# Mutating a minibinder against D-aminoacyl-tRNA deacylase

The target was D-aminoacyl-tRNA deacylase from *Pectobacterium carotovorum* subsp. *carotovorum*.

Target sequence: MIALIQRVSSASVTVEGKVIGEIDKGLLILLGVEQGDDEQKATRLCERVLGYRIFGDDDGKMNLNVRQAGGNVLVVSQFTLVADTQRGMRPGFSRGAHPSEADRLYQYFVGQCREQGVHTETGQFAADMKVALVNDGPVTFWLQT

Starting binder: QEEFRMTFDAKALRAEVRKSRSASLLILMLIELENELKTADENDRESVEEVMAEVIRRLKRLQ

Folding the sequences together gives this model.
Amino acid sequence: MIALIQRVSSASVTVEGKVIGEIDKGLLILLGVEQGDDEQKATRLCERVLGYRIFGDDDGKMNLNVRQAGGNVLVVSQFTLVADTQRGMRPGFSRGAHPSEADRLYQYFVGQCREQGVHTETGQFAADMKVALVNDGPVTFWLQT
Amino acid sequence: QEEFRMTFDAKALRAEVRKSRSASLLILMLIELENELKTADENDRESVEEVMAEVIRRLKRLQ
Repeated sequence: MIALIQRVSSASVTVEGKVIGEIDKGLLILLGVEQGDDEQKATRLCERVLGYRIFGDDDGKMNLNVRQAGGNVLVVSQFTLVADTQRGMRPGFSRGAHPSEADRLYQYFVGQCREQGVHTETGQFAADMKVALVNDGPVTFWLQT
Repeated sequence: QEEFRMTFDAKALRAEVRKSRSASLLILMLIELENELKTADENDRESVEEVMAEVIRRLKRLQ
């Protein structure tokens, strides 16, 4: 399971002209669900994302995780994260889970973020999502389980 | 439906990907490319996927 995370001052998701999810300070999380993923992998990835120390403390050192910084998370599904990026192949999303399983584990991941006490907003699975963000520095990480 | 997504110039997008040093812009491009992929015809699909693969490769290299 893949999480591409971006630290933001704000982020939102718009579907069909309506804002459906919105956060202030926190993380934009793009989630890719792979074939063979399960709840244990989703829980572990959630722990890694929410525990990742990428927020500044009182001394400006990146010693805080999103929970300690009082940040929120916006979780959007992105099946294209599972792409085989090798040149010369037909686009290889074969490592991606079936849509129904991807949706189920996406919802499970979101539930795990909420169980950890983090305010969690979402996109809409498989929708045409328009995402806006205010970048909070060059803090982008690829996390995978 | 958004007609511009299907007719989006792949060369212009690749040039934009190559110029960008911003991971947040690359993330926004990746999201729009996934939207384009959902409505692309078979002829355009490969071009969209090639640009998307380049975006993903660059995101993996930016820290």

All structures and effects on binding were computational predictions about the interface, not measurements.

## Trial 1

The starting binder, the first parent, received S to D at position 22, a loop site without lasting target contact, and A to V at position 53, where helix 3 met target T85. Predicted binding was essentially unchanged, so the parent stayed. V53 still touched T85, suggesting that the extra bulk fitted but added little.

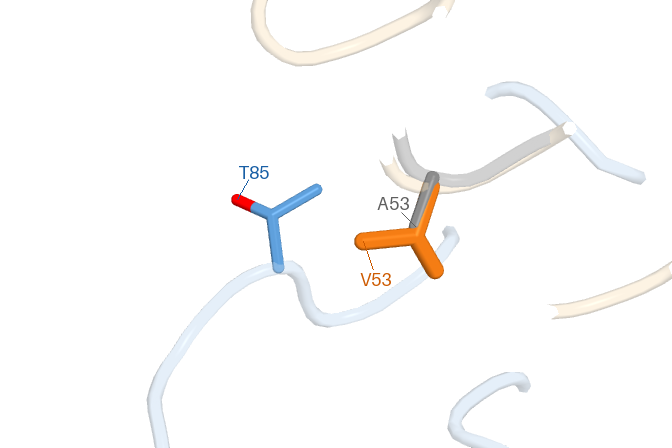
A to V at position 53 beside target T85, with the old side chain gray, the new one orange and target residues blue. In every panel, a dashed line is a polar contact in that particular model; the discussion ignores those that don't recur across predictions.

## Trial 2

Helix 2 took L to F at position 37, which touched target F79, and K to R at position 38, which hydrogen-bonded to the target backbone at A126 and A127. The pair was computed to be neutral and was set aside. F37 additionally reached target F93, and R38 preserved the backbone bonds.

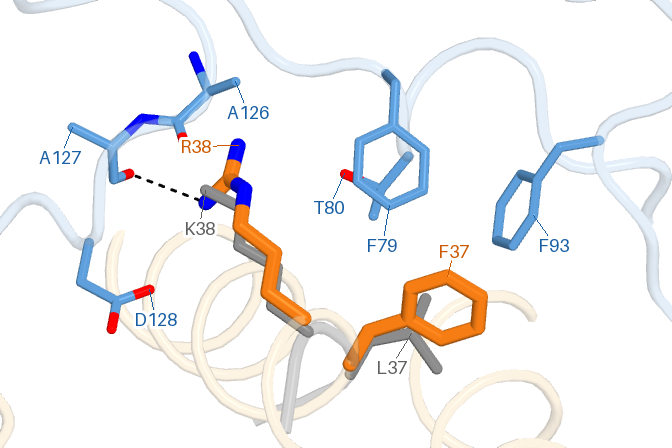
Mutations at positions 37 and 38 near target F79, F93, A126 and A127.

## Trial 3

K to R at position 38 returned with E to K at position 16, off the interface in helix 1, and S to A at position 24, where helix 2 hydrogen-bonded to target N135. The combination was predicted to boost binding and became the parent. A24 touched N135 without the hydrogen bond, while R38 lay against target A126 and bonded to its backbone. Alanine may have stabilized the helix, but no mutation was isolated.

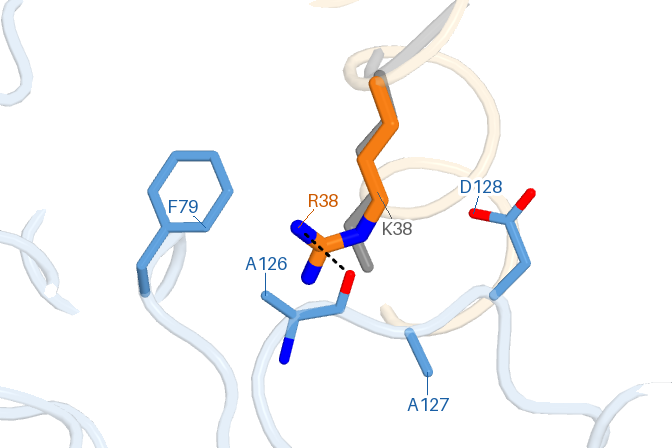
K to R at position 38 near target A126 and A127.

## Trial 4

The mutations were L to I at position 28, E to T at position 34 and M to Y at position 52. L28 had touched target V131 and L133, and M52 target T80 and F93. E34 had hydrogen-bonded to target T80 and the backbone of F79 and T80.

The set was computed to be strongly unfavorable and was dropped. I28 lost V131, Y52 shifted toward target A83 and P91, and T34 bonded to target Q78 and T80 but not the backbone. Threonine was probably too short to replace glutamate, though the other mutations may have contributed.

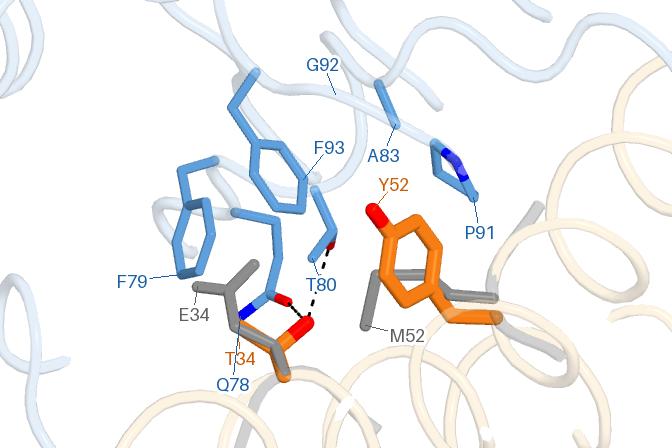
Mutations at positions 34 and 52 near target Q78, F79, T80 and F93.

## Trial 5

This trial combined E to W at position 32, E to Y at position 34 and E to L at position 49. These glutamates had, respectively, formed a salt bridge with target K130, bonded to target F79 and T80, and touched target P91 and F93. Predicted binding fell sharply, and the parent was retained. The binder could not be placed reliably, but losing the salt bridge and the hydrogen-bonding carboxylate was a plausible cause.

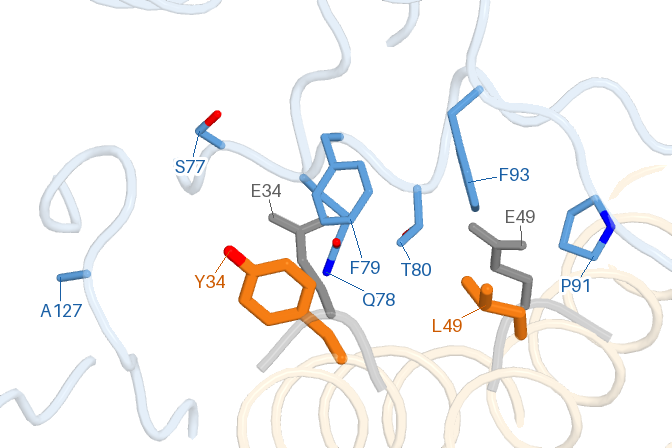
Mutations at positions 34 and 49 near target F79, T80, P91 and F93.

## Trial 6

M to I at position 6, off the interface, accompanied I to V at position 27, which nestled against target L4, Q6 and L30, and R to K at position 38, beside target A126. Together they were predicted to diminish binding greatly and were discarded. K38 still touched A126, but V27 retained only target L30. The shorter side chain may have underfilled this largely nonpolar patch.

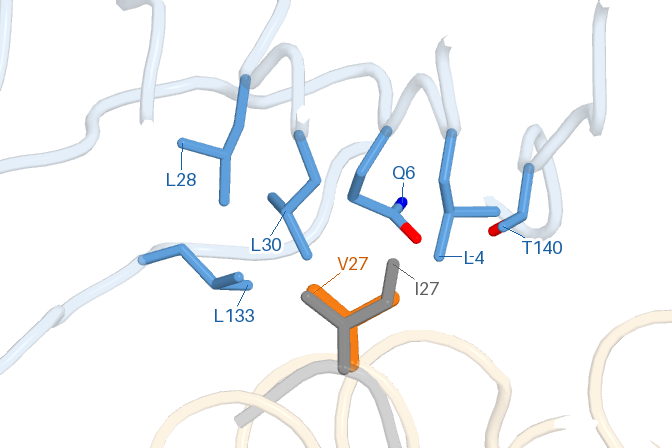
I to V at position 27 near target L4, Q6 and L30.

## Trial 7

Helix 1 received E to L at position 2 and D to N at position 9, neither previously in steady contact with the target. Computed binding hardly moved, leaving the parent in place. The new residues also stayed unengaged, which probably explained the result.

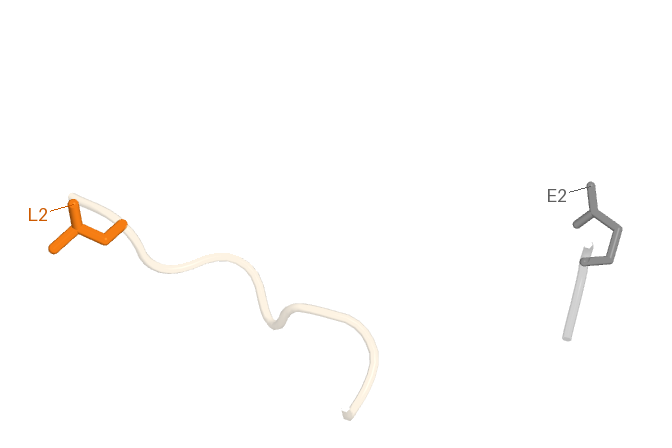
E to L at position 2, with the old binder overlaid on the new pose and no target residue close enough to draw.

## Trial 8

The binder took I to A at position 27, N to K at position 35 and R to H at position 57. I27 had covered the patch around target L30, N35 had touched target D128 and bonded to the M129 backbone, and R57 had met target T85. The variant was computed to be highly unfavorable and was rejected. No dependable complex emerged; lost nonpolar bulk and a lost hydrogen bond were possible reasons.

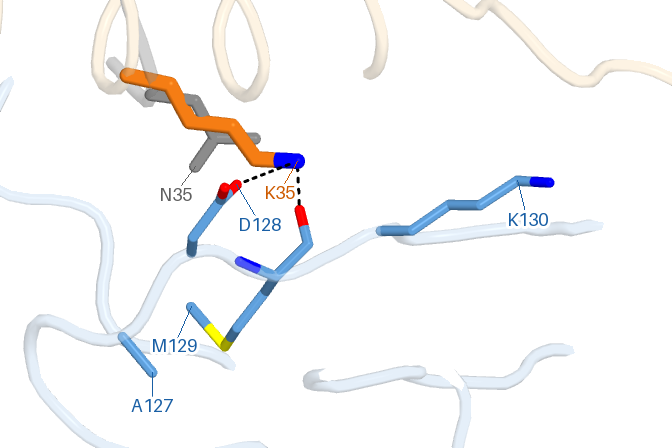
N to K at position 35 near target D128 and M129.

## Trial 9

R to E at position 5, outside the interface, joined A to P at position 23, against target T140, and M to Q at position 52, against target T80 and F93. A large loss of binding was predicted, so none was kept. The binder's placement was uncertain. Proline may have distorted helix 2, and polar glutamine may have suited F93 poorly.

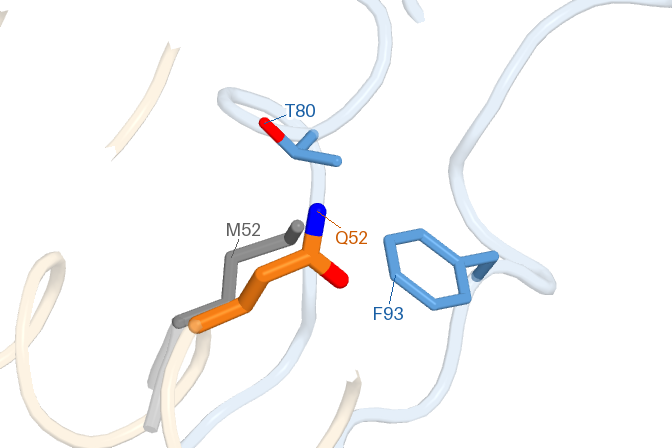
M to Q at position 52 near target T80 and F93.

## Trial 10

The mutations were A to S at position 23, beside target T140; E to Y at position 36, which had no regular partner; and E to V at position 49, beside target P91 and F93. Their computed effect was negligible, and the parent remained. S23 hydrogen-bonded to target Q6 and T140, while V49 kept the glutamate's contacts, suggesting that this site did not need a charge.

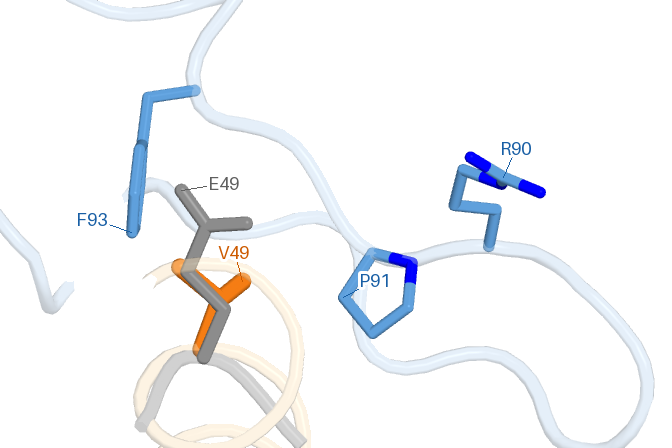
E to V at position 49 near target P91 and F93.

## Trial 11

E to L at position 2 and D to N at position 9, both unengaged sites, were combined with S to D at position 22, which grazed target N135. This set was predicted to boost binding slightly and became the parent. L2 lay against target L133 and formed a backbone-to-backbone hydrogen bond with it. D22 alone distinguished this variant from trial 7, yet it still only grazed N135 and had brought no gain in trial 1, so the cause remained unclear.

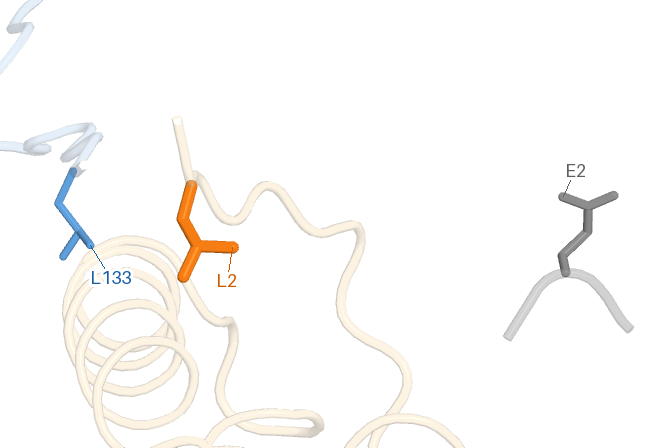
E to L at position 2 near target L133, with the old binder overlaid on the new pose.

## Trial 12

Q to R at position 1, beside target A132, came with A to S at position 23, beside target T140, and D to P at position 41, a noncontacting loop site. Predicted binding stayed level, and the mutations were dropped. R1 moved to target S12 and V134, apparently an even trade, while S23 stayed on T140.

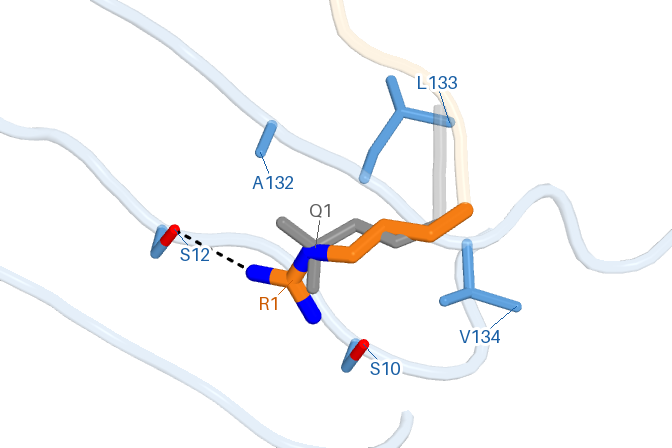
Q to R at position 1 near target S12, A132 and V134.

## Trial 13

L to F at position 37, against target F79, was paired with M to I at position 52, against target T80 and F93. The pair was computed to be favorable and was carried forward. F37 spanned F79 and F93, while I52 preserved methionine's contacts. An aromatic ring and a less flexible aliphatic neighbor may have fitted this hydrophobic surface more snugly. F37 had made the same contacts in the neutral trial 2, so it could not take sole credit.

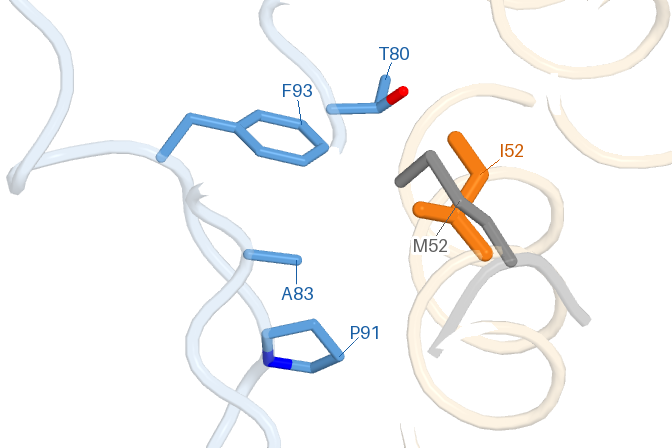
M to I at position 52 near target T80 and F93.

## Trial 14

The new parent received Q to R at position 1, now without a steady partner; A to S at position 23, on target T140; and A to V at position 53, now on target P91. No appreciable change in binding was predicted, and the parent stood. R1 reached target V134 and V53 exchanged P91 for target T85, seemingly without net benefit.

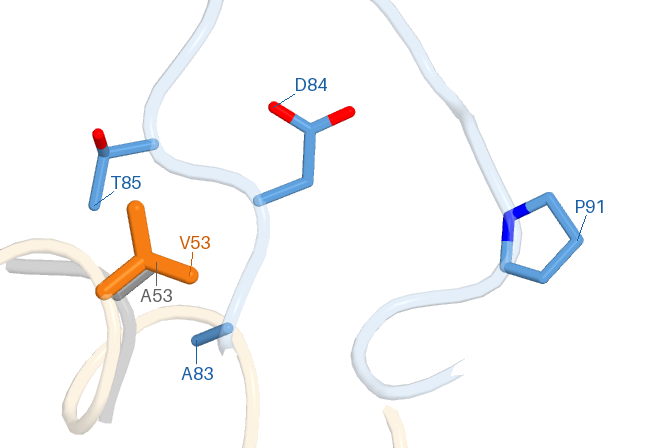
A to V at position 53 near target T85 and P91.

## Trial 15

T to K at position 39 and R to L at position 45, both noncontacting sites, accompanied A to V at position 53, on target P91. The set was computed to be neutral and was not adopted. V53 touched target T85 and P91. K39 formed a salt bridge with target D128 but approached target K130, so attraction and repulsion may have canceled.

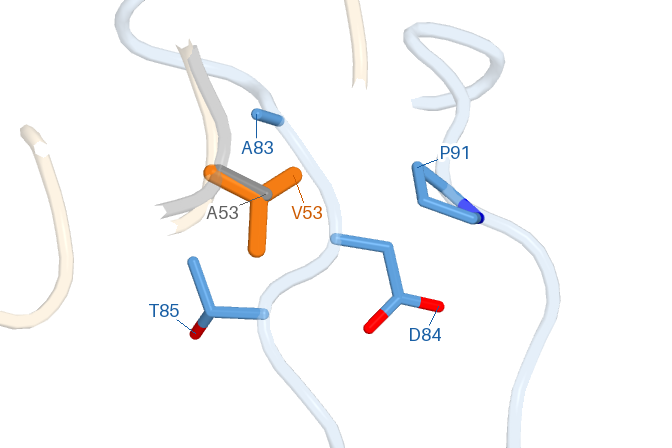
A to V at position 53 near target A83, D84, T85 and P91.

## Trial 16

Helix 3 took A to N at position 53, I to Y at position 56 and R to N at position 57. A53 had touched target P91, I56 had rested among target L81, T85 and W142, and R57 had bonded to the T85 backbone. The mutations were predicted to diminish binding severely and were abandoned. No trustworthy arrangement was found, though tyrosine may have been too large for isoleucine's space.

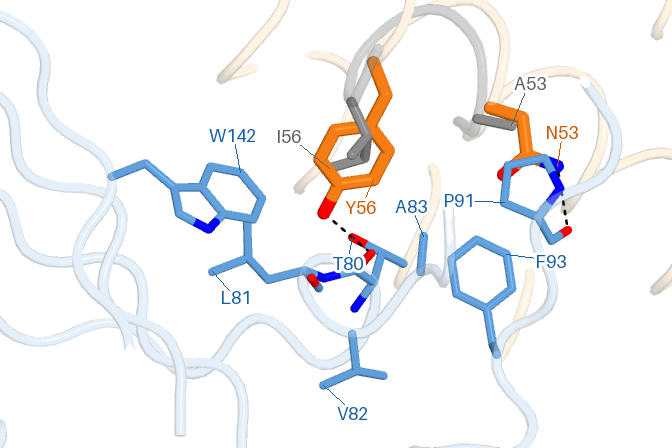
Mutations at positions 53 and 56 near target L81, P91 and W142.

## Trial 17

Helix 2 received A to M at position 24, beside target N135; I to H at position 31, against target L30 and V131; and R to L at position 38, bonded to the target backbone at A126 and A127. The result was computed to be very unfavorable, and the parent was kept. M24 added target L133, and H31 bonded to target Q78 and M129 but left target L30. L38 lost the backbone bonds, while binder I27 and L28 also shed contacts. The new polar bonds probably could not repay these losses.

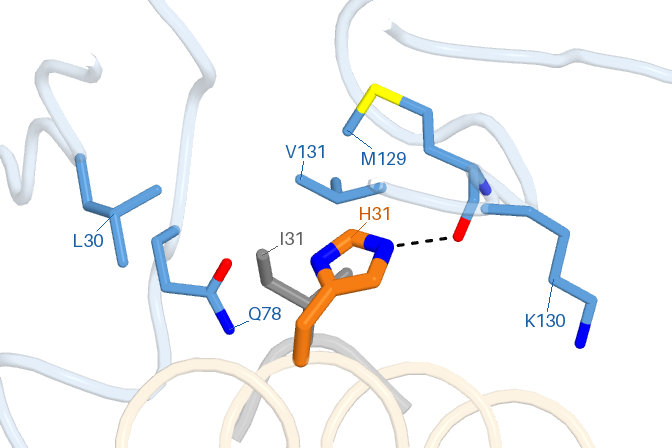
I to H at position 31 near target L30, Q78, M129 and V131.

## What the predictions favored

The best design came from trial 13 and was predicted to bind far better than the start. It carried L2, N9, K16, D22, A24, F37, R38 and I52.

Final binder: QLEFRMTFNAKALRAKVRKSRDAALLILMLIELENEFRTADENDRESVEEVIAEVIRRLKRLQ

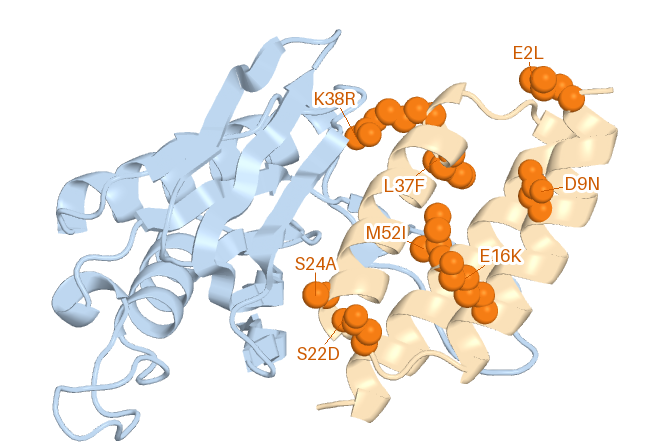
The final complex, with the target pale blue, the binder pale orange and side chains that differ from the start as orange spheres.

The predictions favored an interface carried by helices 2 and 3. Aliphatic I27, L28 and I31 covered target L4, L30, V131 and L133. Aromatic F37 and aliphatic I52 shared target F93, and I56 fitted against target L81 and W142. Around them, binder E34, N35, R38 and R57 supplied polar groups that reached the target backbone, while acidic E32 paired with target K130.

Binder positions 23, 49 and 53 tolerated modest substitutions, but extra peripheral contacts seldom improved predicted binding. The predictions disfavored sets that shortened I27, replaced E34, put polar residues at positions 31 or 52, or introduced tyrosine at 52 or 56. Because these mutations came in groups, each individual warning remained an inference.